Side-Chain Swaps in a Nanobody Against an E3 Ubiquitin-Protein Ligase

The nanobody covers a surface made mostly of loops, with a stretch of helix alongside, where acidic side chains lie among aromatic and aliphatic ones. This surface belongs to the target, an E3 ubiquitin-protein ligase from Pentatominae. Structures and outcomes alike are computed rather than measured, with each swap's effect inferred from how a model rates the predicted interface.

Target sequence: MSQIVLKCRQCRKQLLDSTISPILSGHNSVLDAKSIIYPYCDNDCEDIINSLYLEETSFPEWILSSVDEAGWKKGKVKCPKCSARVGSFDFVSGRKCKCNENVLPPLHLIKSKVDFQLIETLD

Starting nanobody: QVQLQESGGGLVQPGGSLRLSCAASGSISSFIFTGWYRQPPGKQREWVATITFKDRITYADSVKGRFAISRDNAKNTVYLQMNDLKPEDTAVYYCNAYKRGQMSWGQGTQVTVSS

Predicted complex (target, then binder):
Amino acid sequence: MSQIVLKCRQCRKQLLDSTISPILSGHNSVLDAKSIIYPYCDNDCEDIINSLYLEETSFPEWILSSVDEAGWKKGKVKCPKCSARVGSFDFVSGRKCKCNENVLPPLHLIKSKVDFQLIETLD
Amino acid sequence: QVQLQESGGGLVQPGGSLRLSCAASGSISSFIFTGWYRQPPGKQREWVATITFKDRITYADSVKGRFAISRDNAKNTVYLQMNDLKPEDTAVYYCNAYKRGQMSWGQGTQVTVSS
Repeated sequence: MSQIVLKCRQCRKQLLDSTISPILSGHNSVLDAKSIIYPYCDNDCEDIINSLYLEETSFPEWILSSVDEAGWKKGKVKCPKCSARVGSFDFVSGRKCKCNENVLPPLHLIKSKVDFQLIETLD
Repeated sequence: QVQLQESGGGLVQPGGSLRLSCAASGSISSFIFTGWYRQPPGKQREWVATITFKDRITYADSVKGRFAISRDNAKNTVYLQMNDLKPEDTAVYYCNAYKRGQMSWGQGTQVTVSS
């Protein structure tokens, strides 16, 4: 199975491992590496193109801690090593994708603030 | 759809205690978090407390040490124990619950702290 690792663009700290924390589109579908590089939406969905989303039940601990500190309201997602902003969250507002098809997941990472690495595993 | 119903509000003297309940029509173990907000007279709704599916709990500074949130998954109920109540705690209290991009709210219960 393919593994995607996200790293902070500024300091290269590993932020997320897709085998533990699945990476989602703004339409709540799990992304593989090709979908991250070449996102697709029938409409021009800016949020699909520029953002990576996480499922709440699989937040890595450093994100879960930040969300807890904000009382699950809203805030910025910052790299746990260098504090560079890598995303944001908002559980209070129900933002819809511009295509009007879905309510966006409340927490996202900004693609331009992270690097991803594909790791192929052979059994 | 999940429906939420608050109860346990009322009139209480300063320094007194109340326990609010928020009963859900479905399983609360499926919610990512549940919590309490309050709306004081003439003011906007403000956050009070949150409990997550991993039993992580956070409080607003104004209630920390006086209020305790808890949940009973078997009874599908979230509680807010309010101790050492003050006049500024007077508000309509709302519970909420979040699941997969969907926020549910109760209708509220009035808490009045007055002598």

Numbering runs sequentially along each chain rather than by an antibody scheme, and CDR1, CDR2 and CDR3 are the nanobody's binding loops. Each candidate makes one swap in the working design, the best so far, and is compared with it.

Q: What does Arg56→Lys in the binder's CDR2 do?

A: Predicted binding is improved, and the swap is kept. Arginine forms salt bridges with target Glu61 and Asp68, whereas the shorter lysine simply rests against Asp68. Binder Thr58 loses touch with that aspartate, but Phe53 gains contact with target Trp72, and Lys54 with target Leu64. This new packing may outweigh the lost salt bridges.

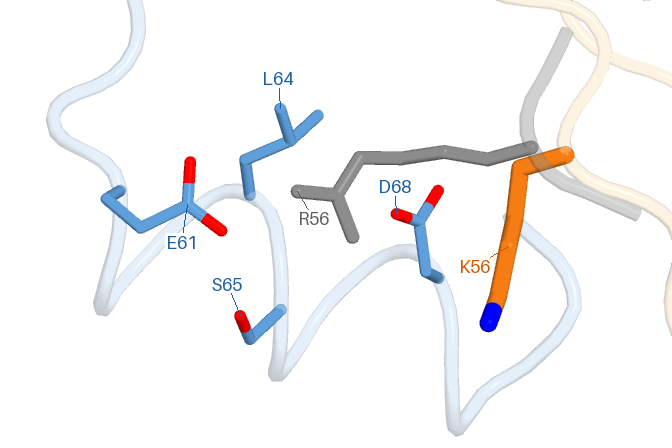
Arg56→Lys is shown with the old side chain gray, the new one orange, and target Glu61, Leu64, Ser65 and Asp68 blue. Only one of the repeated predictions is pictured each time, with dashes for its possible hydrogen bonds; the text counts only contacts that most of the models share.

Q: How does a candidate with Ile32→Leu in CDR1 fare?

A: It is predicted to bind worse, so Ile32 stays. Isoleucine touches target Glu56 and Trp72, while leucine keeps only Glu56. The two are the same size, which suggests that the position of the branch matters.

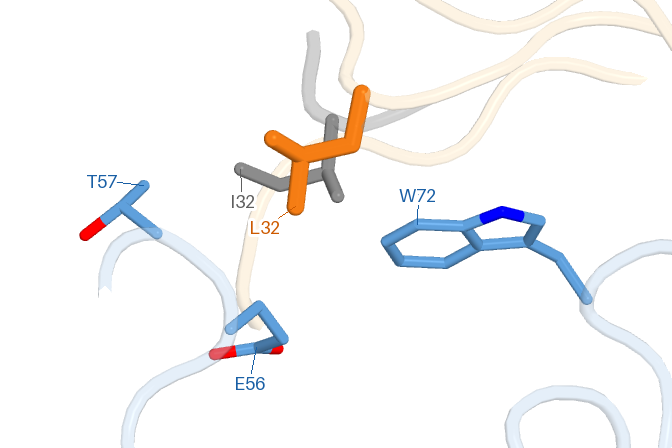
Ile32→Leu appears beside target Glu56, Thr57 and Trp72.

Q: What follows from Tyr98→Gly in CDR3?

A: A large predicted loss follows, and the swap is dropped. Tyrosine hydrogen-bonds to target Glu56 and lies against Glu56, Phe91 and Pro106. Glycine has no side chain to do either job, and the nanobody can no longer be placed reliably.

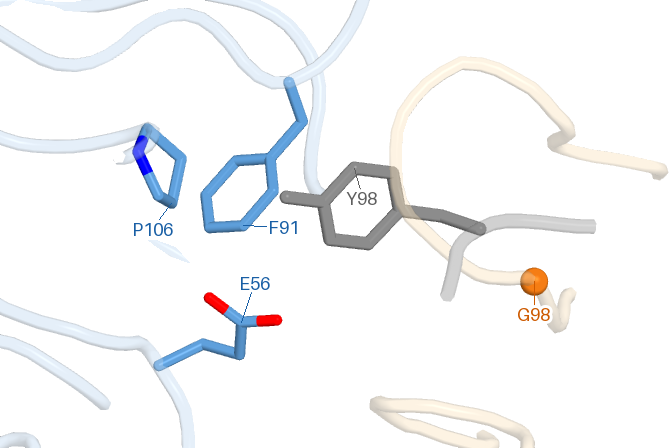
Target Glu56, Phe91 and Pro106 surround Tyr98→Gly.

Q: What is the effect of Thr50→Asp in CDR2?

A: The predicted effect is strongly negative, so Thr50 remains. Threonine hydrogen-bonds to the backbone of target Gly71 and sits against Gly71 and Trp72. The candidate's placement is uncertain, but aspartate plausibly buries a charge while removing a hydrogen-bond donor.

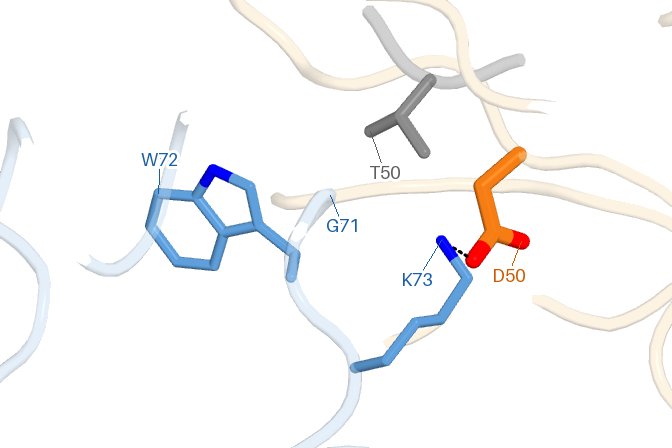
Thr50→Asp is drawn with target Gly71, Trp72 and Lys73.

Q: How does the larger ring of Tyr98→Trp fare in CDR3?

A: This candidate is predicted to bind far worse and is set aside. Tryptophan still meets target Glu56, Phe91 and Pro106, but the hydrogen bond to Glu56 is gone. That loss, perhaps with the added bulk, may account for the result.

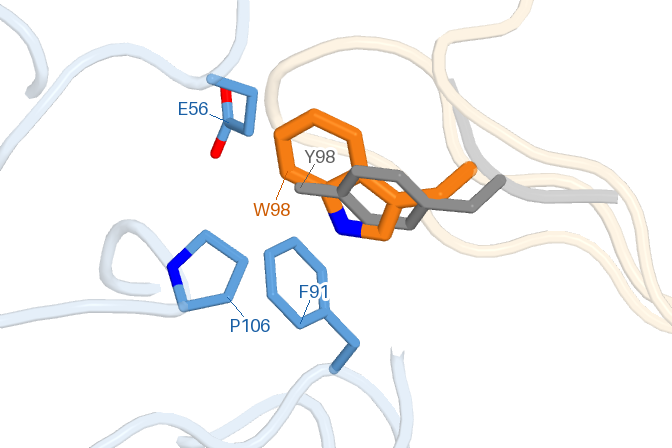
Tyr98→Trp appears with target Glu56, Phe91 and Pro106.

Q: Does Phe53→Leu in CDR2 change anything?

A: Predicted binding is essentially unchanged, and Phe53 stays. The ring's contacts with target Thr57 and Trp72 disappear, and leucine finds no lasting partner. Binder Ile32 also loses target Glu56, and binder Lys54 loses target Leu64. The contacts do not explain why this costs so little.

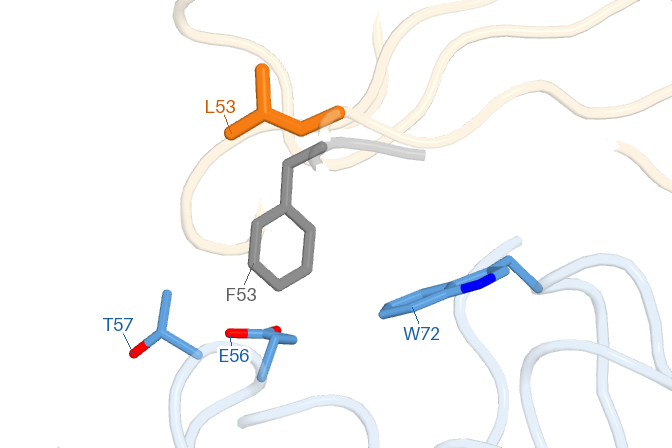
Phe53→Leu is shown near target Glu56, Thr57 and Trp72.

Q: What happens with Lys54→Ile, next door in CDR2?

A: Predicted binding is sharply reduced, so lysine is retained. Its long chain lies against target Leu64, whereas the isoleucine candidate has no dependable fit. A hydrophobic side chain alone seems insufficient, and reach, flexibility or charge may matter.

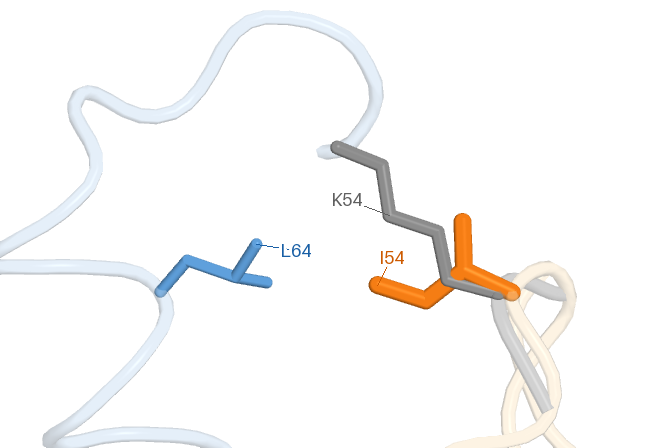
Lys54→Ile is laid onto the earlier design's pose beside target Leu64.

Q: What does Lys56→Leu in CDR2 do to the complex?

A: It is predicted to destabilize the complex greatly, and Lys56 stays. Lysine touches target Asp68 on the helix, while leucine leaves the binding arrangement unresolved. Since arginine also fits here, a positive charge near this acidic patch probably helps.

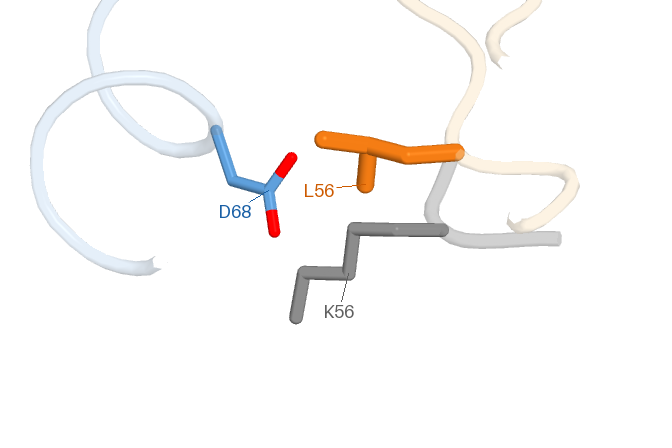
Lys56→Leu is drawn beside target Asp68.

Q: How does Ile32→Tyr in CDR1 turn out?

A: It brings a large predicted loss and is discarded. Isoleucine fits against target Glu56 and Trp72, where a bulky ring may lack room. No trustworthy structure emerges to confirm this.

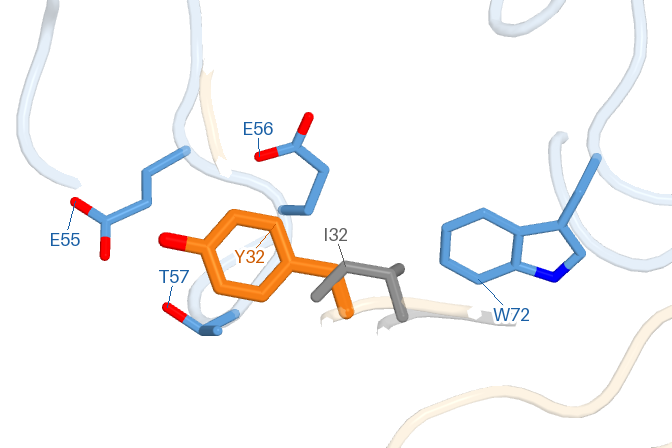
Ile32→Tyr appears with target Glu55, Glu56, Thr57 and Trp72.

Q: What comes of Met103→Leu in CDR3?

A: The predicted effect is positive, and Leu103 joins the working design. Methionine only grazes target Phe91 and Val92, whereas leucine settles against Val92. Binder Gly101 also gains a backbone-to-backbone hydrogen bond with target Val103. The less flexible side chain may steady the loop on this hydrophobic patch.

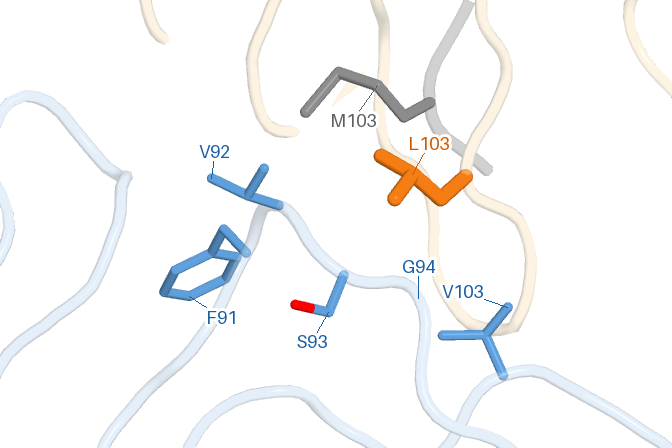
Met103→Leu is shown with target Phe91, Val92, Ser93, Gly94 and Val103.

Q: What does Tyr98→Phe, which removes a hydroxyl from CDR3, do?

A: Predicted binding is reduced, so tyrosine stays. Phenylalanine keeps target Phe91 and Pro106 but loses Glu56, hydrogen bond included. Binder Arg100 loses its contact with target Asn28 and its salt bridge to target Glu55, and binder Gly101 loses its backbone bond. The hydroxyl appears to help position the wider loop.

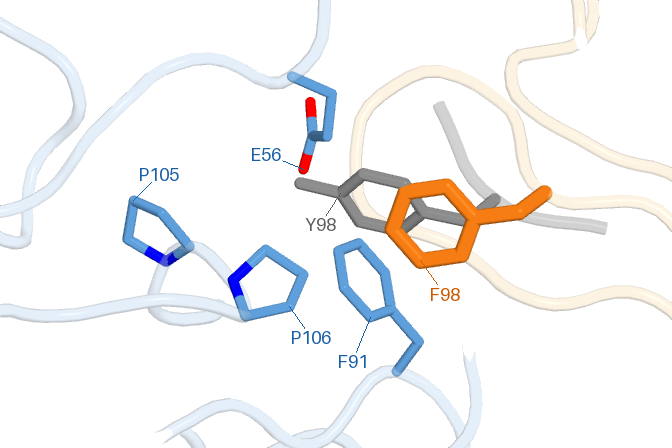
Tyr98→Phe is drawn among target Glu56, Phe91, Pro105 and Pro106.

Q: How does the aliphatic swap Tyr98→Ile compare?

A: The candidate is predicted to bind far worse and is dropped. Its position on the target is uncertain. Isoleucine offers neither a hydroxyl for target Glu56 nor a ring for target Phe91 and Pro106, which may be why it costs more than phenylalanine.

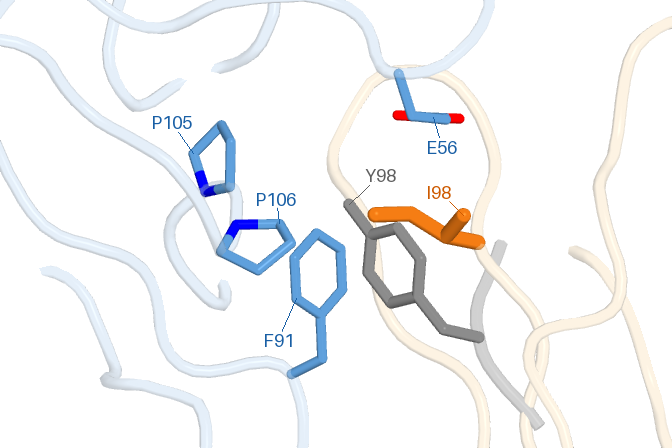
Tyr98→Ile appears beside target Glu56, Phe91, Pro105 and Pro106.

Q: What results from reversing a CDR2 charge with Lys54→Asp?

A: The result is a large predicted loss, and Lys54 remains. No reliable arrangement replaces the one with lysine against target Leu64. Aspartate may be repelled by the acidic surface nearby, although the isoleucine result suggests that losing lysine is costly in itself.

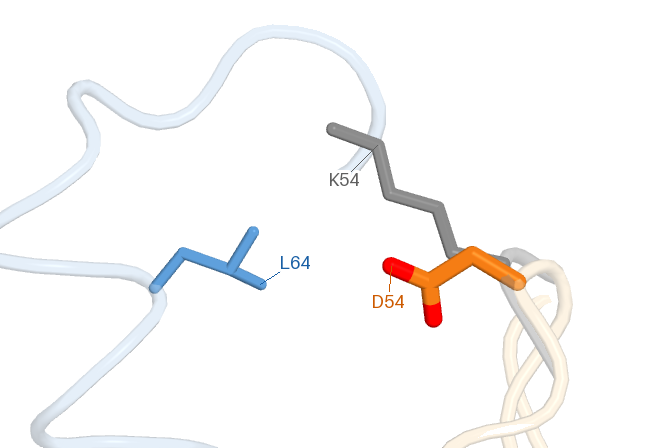
Lys54→Asp is shown next to target Leu64.

Q: What does Leu103→Phe in CDR3 bring?

A: The predicted effect is about neutral, so Leu103 stays. Phenylalanine trades target Val92 for Phe91, Gly94, Val103 and Pro106, while binder Gly101 loses its backbone bond to target Val103. The broader packing and the lost bond may cancel.

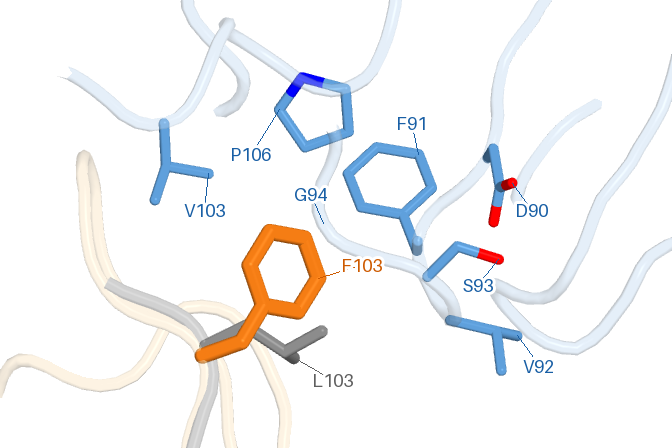
Phe91, Val92, Gly94, Val103 and Pro106 are among the target residues drawn around Leu103→Phe.

Q: How does a polar ring fare in CDR3, with Tyr98→His?

A: Predicted binding is greatly reduced, and tyrosine is retained. The candidate's contacts cannot be read with confidence. Histidine can form hydrogen bonds, but it may be too short to reach target Glu56 while covering Phe91 and Pro106.

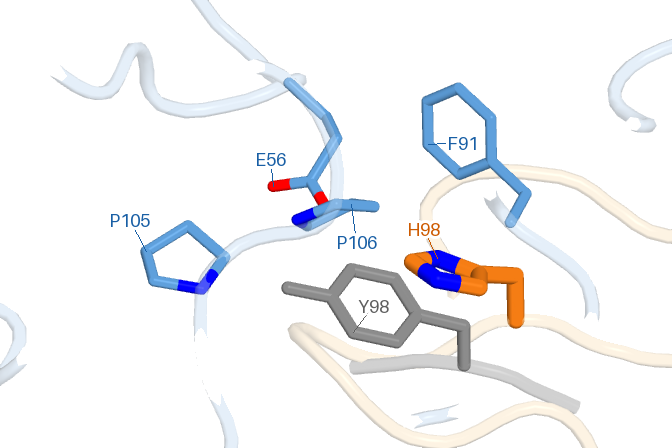
Tyr98→His is drawn with target Glu56, Phe91, Pro105 and Pro106.

Q: What is the outcome of Phe33→Val in CDR1?

A: The swap is predicted to stabilize the complex and is carried forward. Phenylalanine touches target Trp72 and Phe91, and valine keeps only Trp72, while binder Leu103 gains target Gly94. The smaller side chain may let neighbouring parts of the nanobody settle more closely.

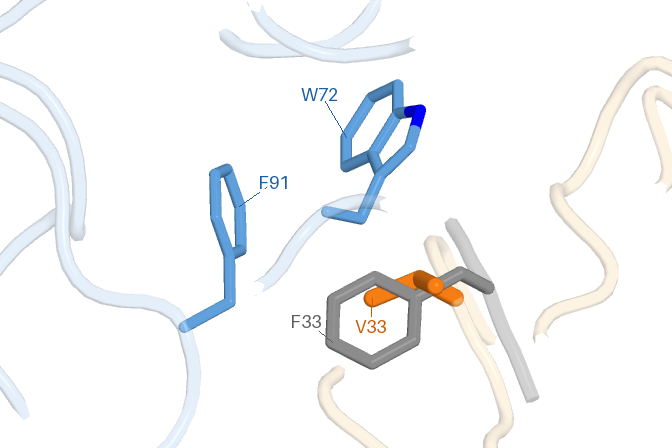
Phe33→Val appears with target Trp72 and Phe91.

Q: What happens when Ile32→Val trims a CDR1 side chain?

A: Predicted binding is about the same, and the working design keeps Ile32. Valine preserves the contacts with target Glu56 and Trp72, and binder Arg100 picks up target Leu24. Unlike leucine and tyrosine, valine shares isoleucine's branch next to the backbone, which seems to suit this site.

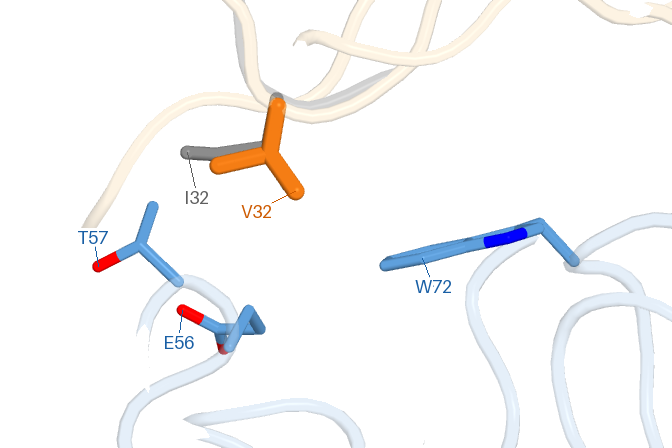
Ile32→Val is shown beside target Glu56, Thr57 and Trp72.

Q: How does Thr52→Ile in CDR2 fare?

A: Its predicted effect is strongly negative, so Thr52 stays. Threonine sits against target Trp72, and the isoleucine candidate finds no convincing placement. Extra bulk or the missing hydroxyl could be responsible.

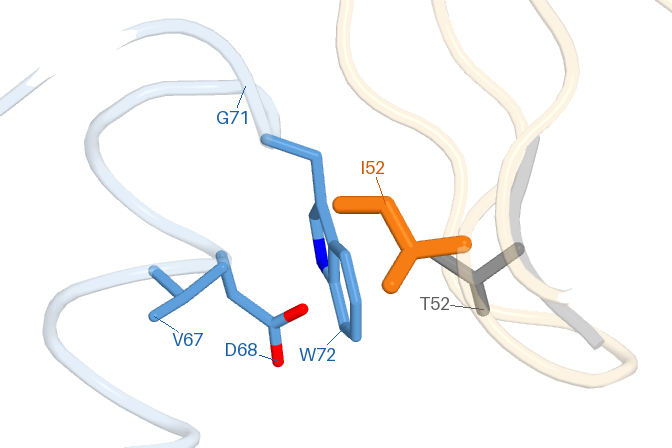
Thr52→Ile is laid onto the earlier design's pose near target Val67, Asp68, Gly71 and Trp72.

The best design overall combines Arg56→Lys, Met103→Leu and Phe33→Val. Its interface is modelled with confidence, and it is predicted to bind far better than the starting nanobody.

Final sequence: QVQLQESGGGLVQPGGSLRLSCAASGSISSFIVTGWYRQPPGKQREWVATITFKDKITYADSVKGRFAISRDNAKNTVYLQMNDLKPEDTAVYYCNAYKRGQLSWGQGTQVTVSS

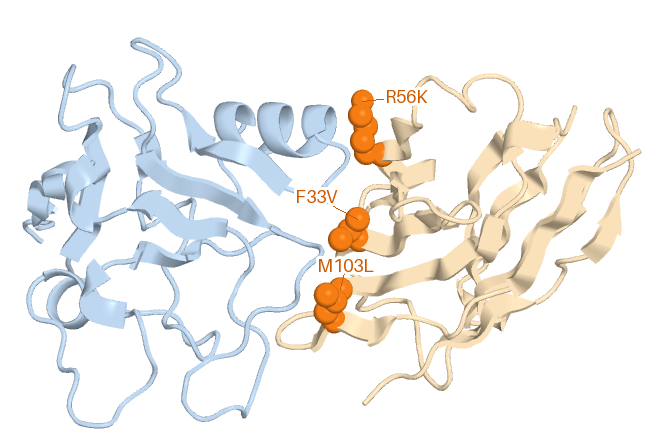
The whole final complex is shown with the target pale blue, the binder pale orange, and the side chains that differ from the start as orange spheres.

The predictions favor a binder that surrounds target Trp72 with compact, branched side chains: isoleucine or valine at 32, valine at 33, and threonine at 50 and 52, with Thr50 bonding to the backbone of target Gly71. Toward the target's acidic helix they favor lysine at binder positions 54 and 56, although Lys54's contact does not persist in the final model. Position 53 accepts phenylalanine or leucine.

In CDR3 the predictions favor Tyr98, whose ring covers target Phe91 and Pro106 while its hydroxyl reaches target Glu56. Leucine or phenylalanine suits binder position 103. In the final model, binder Arg100 pairs with target Glu55 and binder Gly101 bonds to the target's backbone, while framework Tyr37, Trp47 and Trp105 add packing, though none of these is tested by a swap.

The predictions argue against replacing binder Tyr98, even with another aromatic residue, and against leucine or tyrosine at 32, aspartate at 50, isoleucine at 52, or giving up the long, positively charged side chains at 54 and 56.